A tyrosine on a helix of the target, a hemerythrin-like domain-containing protein, lies against the second helix of a 65-residue minibinder, on a surface that mixes aromatic rings with glutamates. All structures and outcomes described here are predicted by a model, and none comes from an experiment.

Target sequence: MKIEQVIMSEDNVIPLPHAAGKDIESVCSKLLVHHDEQIVLCDRLEEVADELPALSDTQMCLSLARQIHPMIRAAHEYEEKTLFPLLMTTDNVDDTLKSTVERLRYEHWEDESFADEVADAMIRFVTDRASSNAETLAYMLRGFFEGLRRHIAFEREHIVPLLCKVRKACP

Starting binder: MSEDDRQLAEDLEAIARAVERRIRFVESRPPDTEVGRRAKEQVLERLRRELAELRAALAEVRRRR

Computed backbone of the complex, before any changes:
């Protein structure tokens, strides 16, 4: 009966703040900016790996090495302190989402530690070539940027749609 | 064993040492949750498989004459 929609009136309606939808939109937008920055980083690291054992632009290599950890840490801190709490306060939280967030926290820790190892290896390759092995650096670079690409792809496929769904449920 | 094989063996040894270091680093992190424990186990299984493959490749190179 169409009157039920009217009867689900003011007594059953929870007021929704107008700011909630805008907060979710800005959270999603910032997540996508972090993803795009990291994708560019991965592309630049792949160029370094593809050129090895040659390295024609040592200044770019050192610049990339210095950027890796800060960029990834900033993205992960944003996700852990802003994005994940937002998802965990919605009505859609289930055991699958909880497990996913904990797995993503582990992957953040793993990727940050690997970022430090990769940056050190890049710097040593430039500053102490004699003690460095190009095949080891190439292996480390590919393990790192392919792992980071998989992490970002997972978030874009499974987390970004959740943010969009929450936004629509909060008109 | 040729000079190319010697260089390949040296490269495989270096990569294997890097994988061993990563295994030790991952092993040193205690799990905080049951999901974290499972994630750690999956990472270690992958790394140990990679190490075994590297060691098998190294053994094959060393058998060449």
């Amino acid at each position: 009966m169409k009157i039920e929609q009217v009867i689900m009136s003011e007594d059953n309606v929870i007021p929704l703040p107008h700011a909630a939808g805008k907060d979710i939109e800005s959270v999603c937008s910032k997540l996508l900016v972090h993803h795009d920055e990291q994708i560019v980083l991965c592309d630049r690291l792949e160029e370094v790996a593809d050129e090895l054992p040659a390295l024609s632009d040592t200044q770019m290599c050192l610049s990339l090495a210095r950027q890796i950890h800060p960029m990834i840490r900033a993205a992960h801190e944003y996700e852990e302190k802003t994005l994940f709490p937002l998802l965990m306060t919605t009505d859609n939280v289930d055991d699958t989402l909880k497990s996913t967030v904990e797995r993503l926290r582990y992957e953040h820790w793993e990727d940050e530690s690997f970022a430090d190892e990769v940056a050190d290896a890049m710097i040593r390759f430039v500053t102490d070539r004699a003690s460095s092995n190009a095949e080891t650096l190439a292996y480390m670079l590919r393990g790192f940027f392919e792992g980071l690409r998989r992490h970002i792809a997972f978030e874009r496929e499974h987390i970004v749609p959740l943010l969009c769904k929450v936004r629509k449920a909060c008109p | 064993m040729s000079e190319d094989d010697r260089q390949l063996a040296e490269d495989l040894e270096a990569i294997a040492r890097a994988v061993e270091r990563r295994i030790r680093f991952v092993e040193s992190r205690p799990p905080d949750t049951e999901v974290g424990r499972r994630a750690k186990e999956q990472v270690l299984e992958r790394l140990r498989r990679e190490l075994a493959e590297l060691r098998a490749a190294l053994a094959e190179v060393r058998r060449r004459r």

That tyrosine is Y106. Like it, every residue numbered 99 or higher belongs to the target, while lower numbers here refer to the binder. The binder's first helix runs from D11, beside N133 and E135, past I15 and V19 on Y139, to R22, which forms salt bridges with E110 and E117, and F25, which rests on W109 and S113. A loop carrying R29 and T33 leads into the second helix, which travels back from S99 past Y106 to Y139.

Each candidate is made from the best design so far, called the parent, and compared with it.

## Candidate 1: D11E

D11, in the first helix, hydrogen bonds to N133 and lies against E135, another negative charge. Lengthening it to glutamate leaves the ranking about the same, and the parent stays. E11 keeps the hydrogen bond and the acidic neighbor. Gains elsewhere, including an R21 salt bridge to E117, may offset packing lost at A14, I15 and V19.

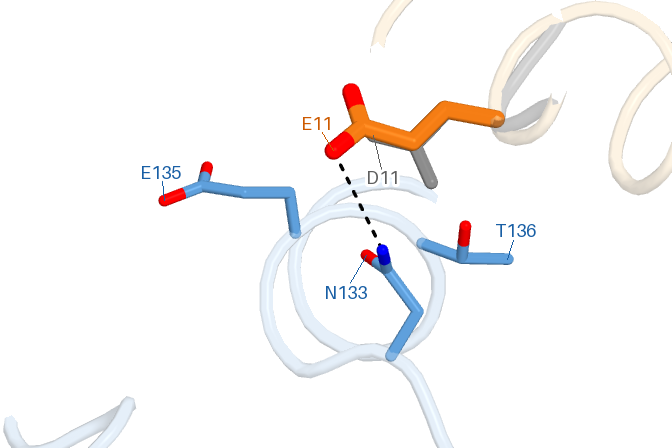
D11E near target N133, E135 and T136 (blue), with the old side chain gray, the new one orange and the old binder laid onto the new pose. Throughout, dashed lines are the polar contacts of just the one model drawn; the description keeps to bonds found in a majority of the models.

## Candidate 2: D11S/K40N

D11S removes the acid beside E135, and K40N replaces a second-helix lysine resting on Y106. The pair ranks better and becomes the parent. S11 hydrogen bonds to E135, N40 both touches and hydrogen bonds to Y106, and loop residue P31 now meets that tyrosine too. Relieved repulsion and the new bonds are plausible causes, but neither mutation can be credited alone.

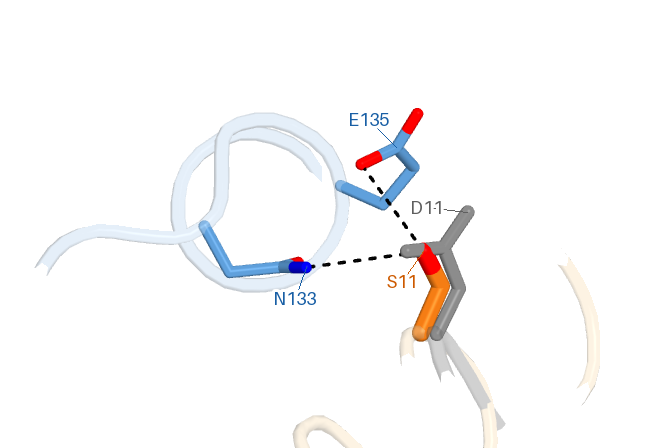
D11S beside target N133 and E135.

## Candidate 3: V35A

V35, early in the second helix, contacts S99, E102 and R103. Trimming it to alanine is predicted to stabilize the complex greatly, and the mutation is carried forward. A35 touches only S99. The branched valine may have crowded the target helix, and alanine also favors helical structure, so a smaller contact can be a better fit.

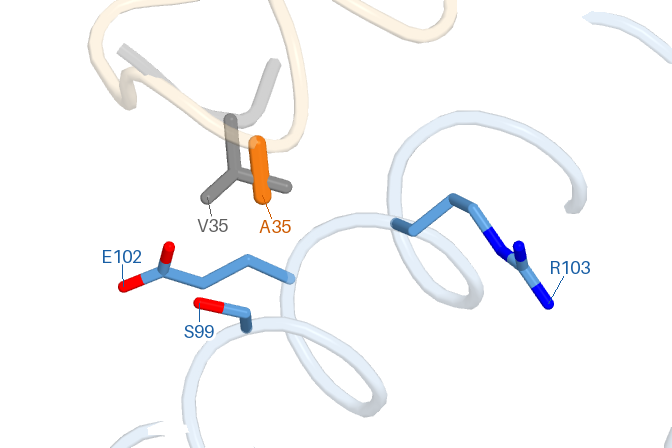
V35A facing target S99, E102 and R103.

## Candidate 4: R46E

R46, in the second helix, pairs with E110 in the starting design, but in the parent it sits near the positive R150. Reversing its charge ranks far worse. The binder can no longer be placed reliably on the target. Glutamate might look like a partner for R150, yet repulsion from E110 may outweigh that attraction.

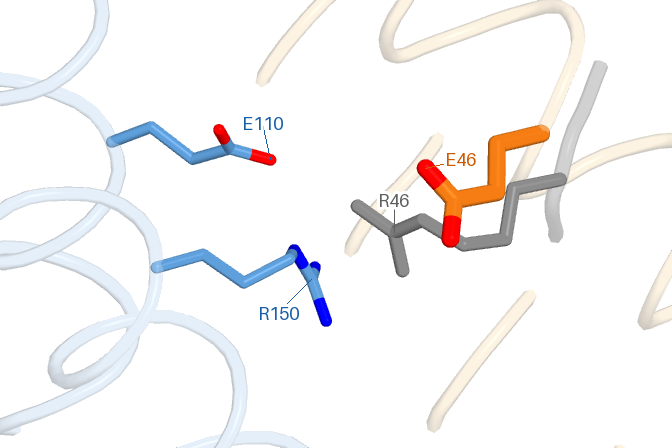
R46E with target E110 and R150.

## Candidate 5: N40Y

Tyrosine replaces the asparagine that lies against Y106 and hydrogen bonds to it. This is expected to hurt considerably. Y40 still touches Y106 but loses the bond, and contacts shift along the first helix, where S11, A14 and I15 lose packing despite new polar links from S11 and R21. The larger ring may push the whole binder out of its preferred position.

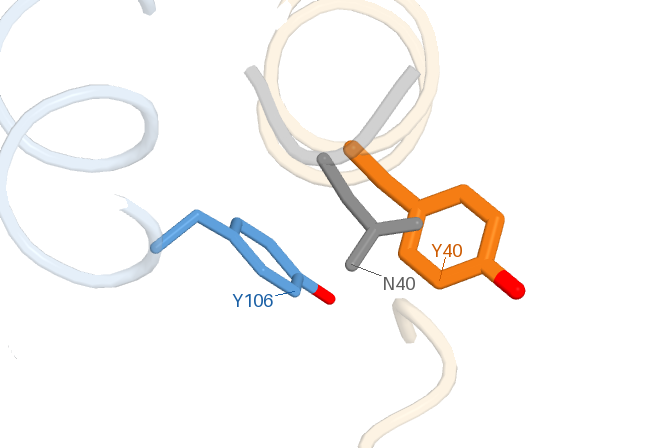
N40Y at target Y106, with the old binder laid onto the new pose.

## Candidate 6: R29L

Loop residue R29, which lies against W109, becomes leucine. The change is predicted to destabilize the complex severely, and no dependable binding arrangement emerges. Arginine can lay its long chain and flat, charged end across a tryptophan ring. A short, branched leucine probably cannot substitute, hydrophobic though it is.

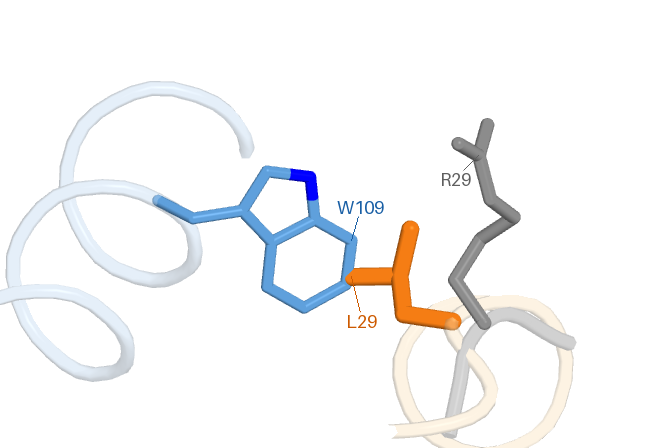
R29L beside target W109, with the variant laid onto the parent's pose.

## Candidate 7: T33Y/N40R

T33Y enlarges a loop residue touching E102, while N40R replaces the hydrogen-bonding partner of Y106. Together they rank far worse, leaving the binder's position uncertain. Extra bulk in the loop or loss of the short amide could be responsible, and this pair cannot distinguish them.

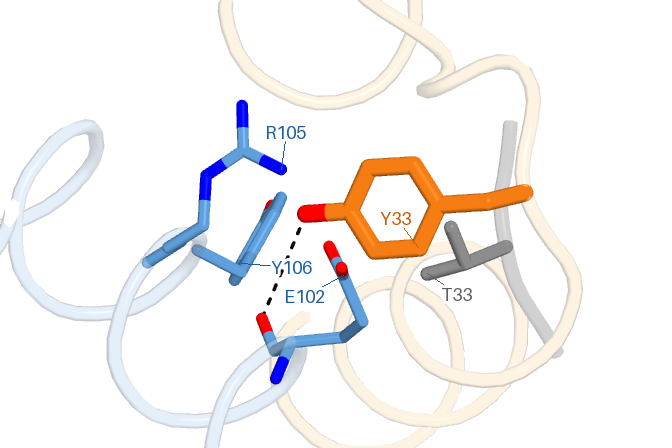
T33Y among target E102, R105 and Y106.

## Candidate 8: R46L/E50G

In the second helix, R46L removes the positive charge near R150, and E50G removes the side chain that hydrogen bonds to Y139. The combination is expected to hurt badly, and its contacts cannot be assigned with confidence. Glycine gives up that bond and tends to loosen helices, though the leucine may also contribute.

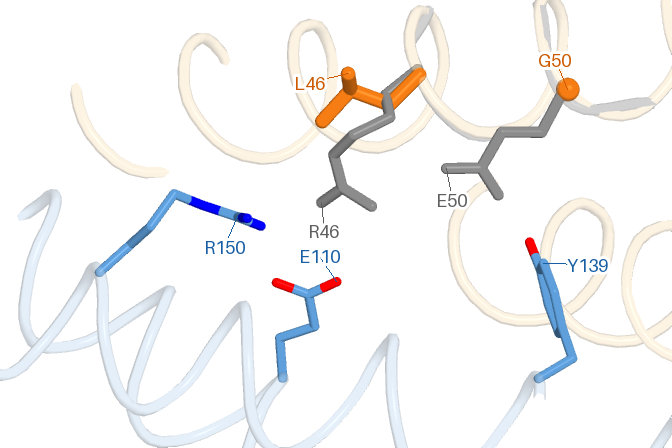
R46L/E50G laid onto the parent's pose, near target E110, Y139 and R150.

## Candidate 9: F25M/A39E

F25M exchanges the ring on W109 and S113 for a flexible chain, and A39E puts an acid where alanine meets Y106. This candidate ranks far worse. M25 only grazes W109, S113 and E117, while E39 presses against R103 and Y106 and approaches the negative E107. Repulsion there is a plausible cause, but this comparison alone does not separate the mutations.

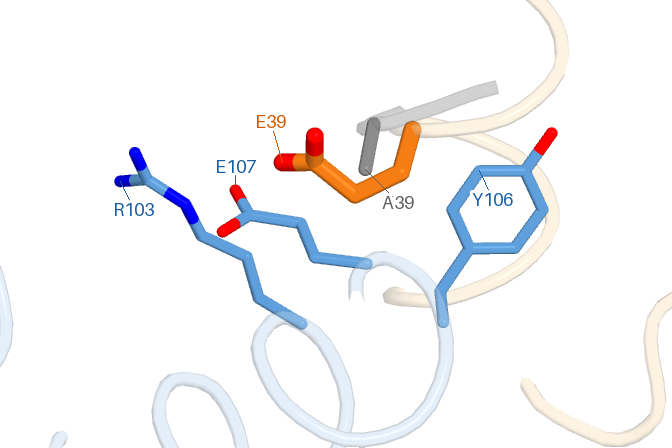
A39E with target R103, Y106 and E107.

## Candidate 10: A39W

The methyl group of A39, lying against Y106, gives way to tryptophan's double ring. Strong destabilization of the complex is predicted, with no settled placement for the binder. Aromatic stacking needs room, and the helices probably approach too closely here to provide it.

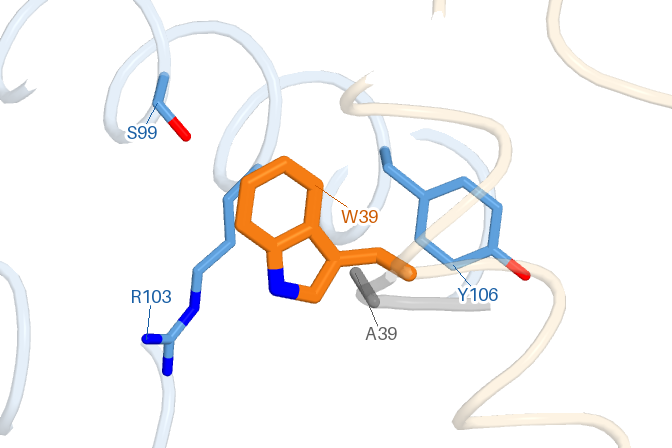
A39W near target S99, R103 and Y106.

## Candidate 11: P31Y/T33N

Both mutations fall in the loop, where P31 contacts Y106 and T33 contacts E102. With tyrosine and asparagine in their places, the design ranks far worse, and how it would dock is unclear. Proline restricts the backbone, so its loss may unsettle the loop, although an effect of T33N cannot be excluded.

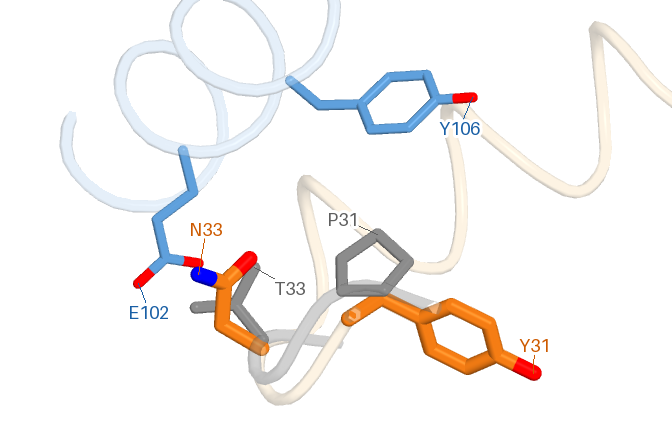
P31Y/T33N laid onto the parent's pose, beside target E102 and Y106.

## Candidate 12: V43A/L47M

V43A shortens a second-helix residue resting on E110, and L47M changes one with no consistent target contact. The pair is expected to hurt. A43 only brushes Y106 and E110, and M47 still finds no steady partner. Lost packing at position 43 is a reasonable explanation, but methionine could also disturb the binder's own fold.

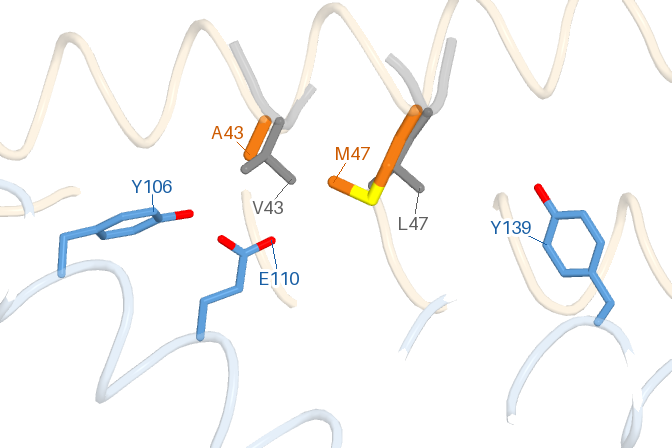
V43A/L47M with target Y106, E110 and Y139.

## Candidate 13: F25M

F25, the first-helix ring against W109 and S113, now changes to methionine on its own. The result ranks better and is the new parent. M25 makes only glancing contact with W109, S113 and E117, so the contacts do not explain the gain, though a flexible chain may let its neighbors settle. In hindsight, A39E is the likely liability in candidate 9.

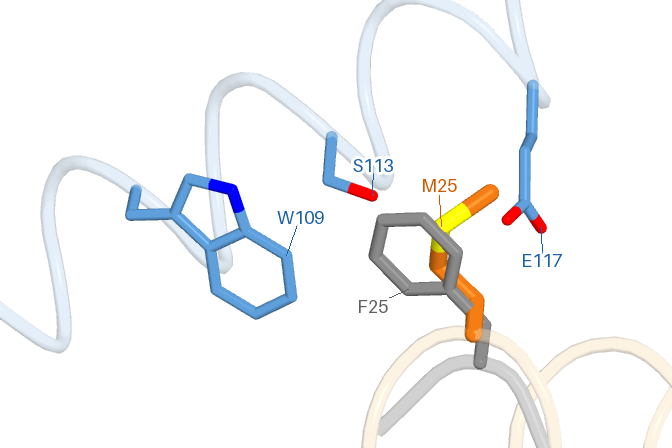
F25M facing target W109, S113 and E117.

## Candidate 14: A14R/R29E

A14R puts a long, positive side chain where the first helix meets N133, and R29E reverses the charge lying on W109. These mutations are predicted to destabilize the complex greatly, and no trustworthy pose results. A need for arginine at position 29 would fit both this and R29L, but crowding by R14 is also possible.

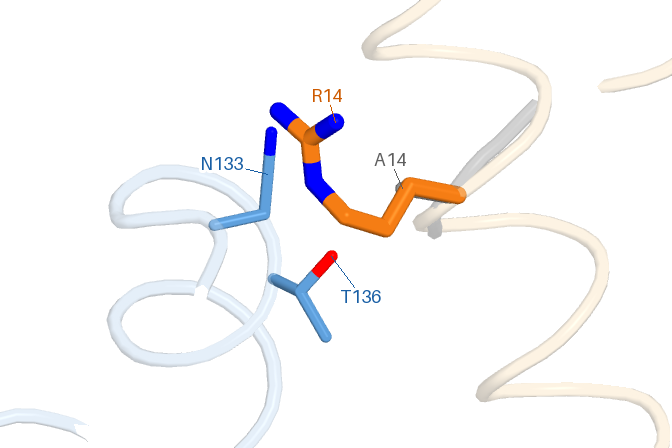
A14R near target N133 and T136, with the variant laid onto the parent's pose.

## Candidate 15: A39F

Phenylalanine replaces the second-helix alanine that touches Y106. It ranks far worse, and the binder has no well-defined position. As with tryptophan, the ring is probably too large for the gap.

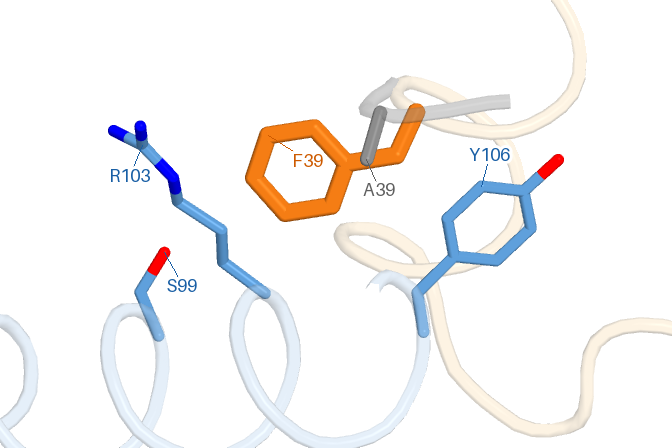
A39F beside target S99, R103 and Y106.

## Candidate 16: A35E

A35, which contacts only S99, grows into glutamate. The mutation is expected to hurt. E35 reaches S99, E102 and R103, the same residues valine touched. Both larger side chains rank below alanine, suggesting that space is limited, and the acid may also be repelled by E102.

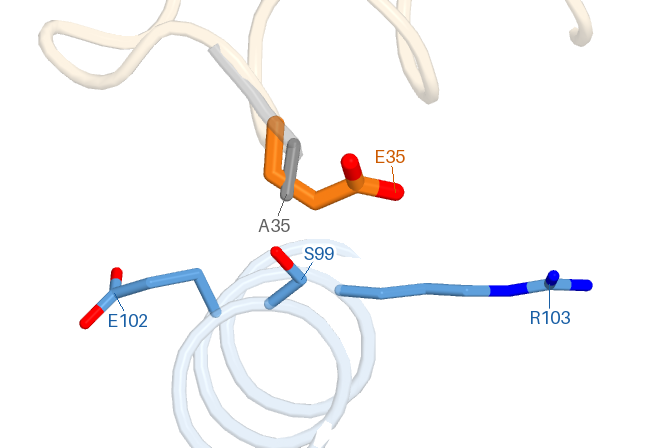
A35E with target S99, E102 and R103.

## Candidate 17: T33N/A39F

T33N alters the loop contact with E102, and A39F replaces the alanine against Y106. The prediction is a heavily destabilized complex whose geometry remains unresolved. A39F alone has a similar effect, so the asparagine evidently does not rescue it, and its own influence remains unknown.

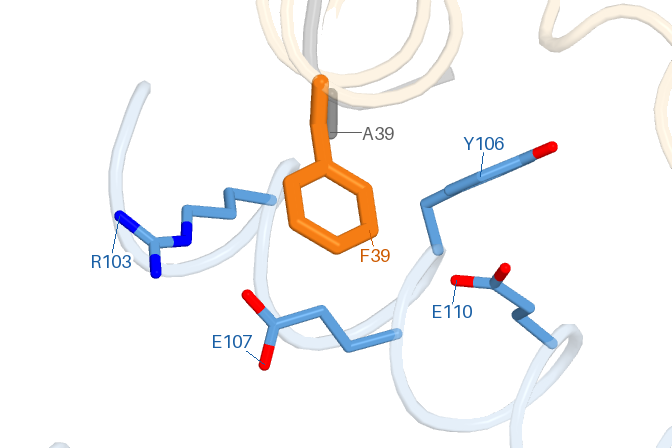
A39F among target R103, Y106, E107 and E110.

## Candidate 18: M25S

M25, in light contact with W109, S113 and E117, becomes a small, polar serine. This ranks worse, even though S25 hydrogen bonds to S113 and E117 and binder R38 gains a bond to S99. Polar groups must shed water to pair, so these bonds may not repay the loss of methionine's nonpolar bulk.

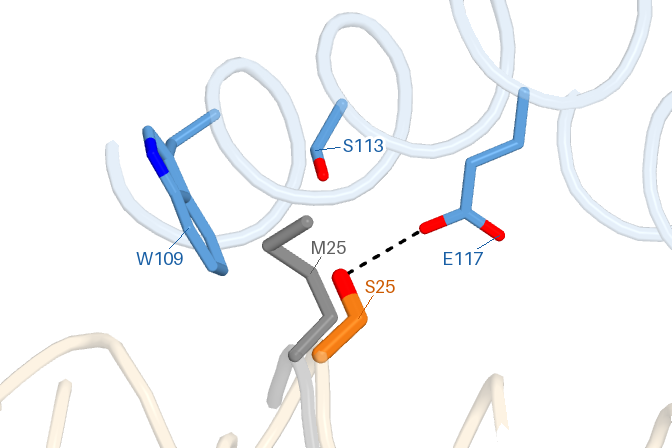
M25S beside target W109, S113 and E117.

## Candidate 19: R22L/A39Y

R22L removes an arginine that hydrogen bonds to S113 and the E110 backbone, lies on F114 and forms a salt bridge with E117. A39Y replaces the methyl group at Y106 with a ring. The pair ranks far worse, with no reliable docking. Leucine cannot make arginine's polar contacts, but the other rings tried at position 39 suggest that tyrosine alone could explain the drop.

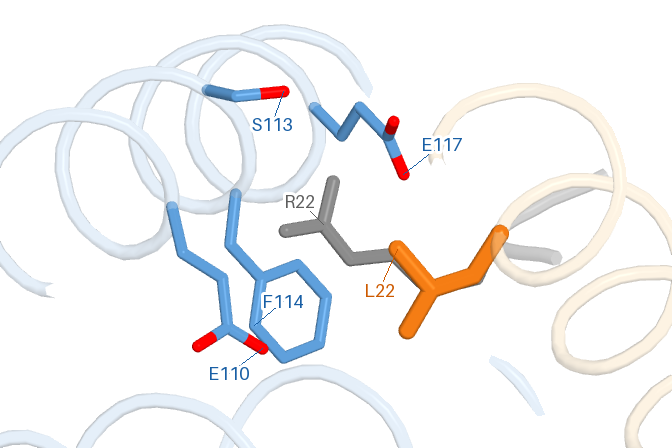
R22L laid onto the parent's pose, with target E110, S113, F114 and E117.

## What the predictions favor

The best design is candidate 13, which carries D11S/F25M/V35A/K40N and ranks far better than the start, with a confidently predicted interface.

Final binder: MSEDDRQLAESLEAIARAVERRIRMVESRPPDTEAGRRANEQVLERLRRELAELRAALAEVRRRR

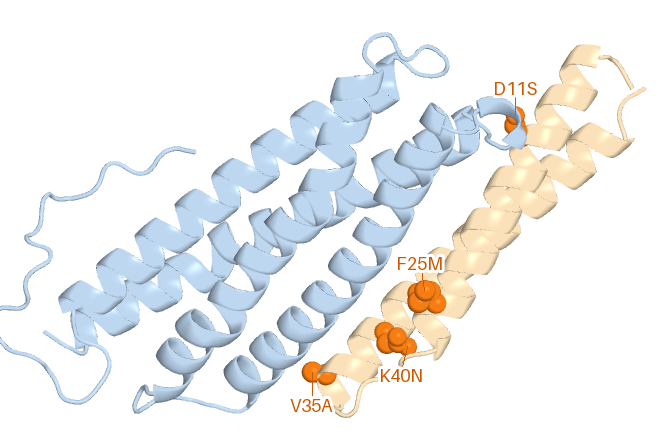
The final complex, with the target pale blue, the binder pale orange and the side chains that differ from the start as orange spheres.

Along the target helix from S99 to Y106, the predictions favor small side chains, with alanine at binder positions 35 and 39. Y106 is also met by P31 and by the short, hydrogen-bonding amide of N40. That asparagine and a neutral serine at position 11, facing E135, are favored as a pair.

Near W109, the preferred residues are arginine at position 29 and a flexible, nonpolar methionine at 25. The best design also keeps R22 against E110, S113, F114 and E117, V43 on E110, R46 near R150, and I15, V19 and E50 around Y139, although of these only R46 is tested alone.

The predictions argue against rings at positions 39 and 40, acids at 35, 46 and probably 39, and replacing R29. They also disfavor serine at 25 despite its hydrogen bonds: on this target, side chains that suit the available space are expected to help more than those that simply add contacts.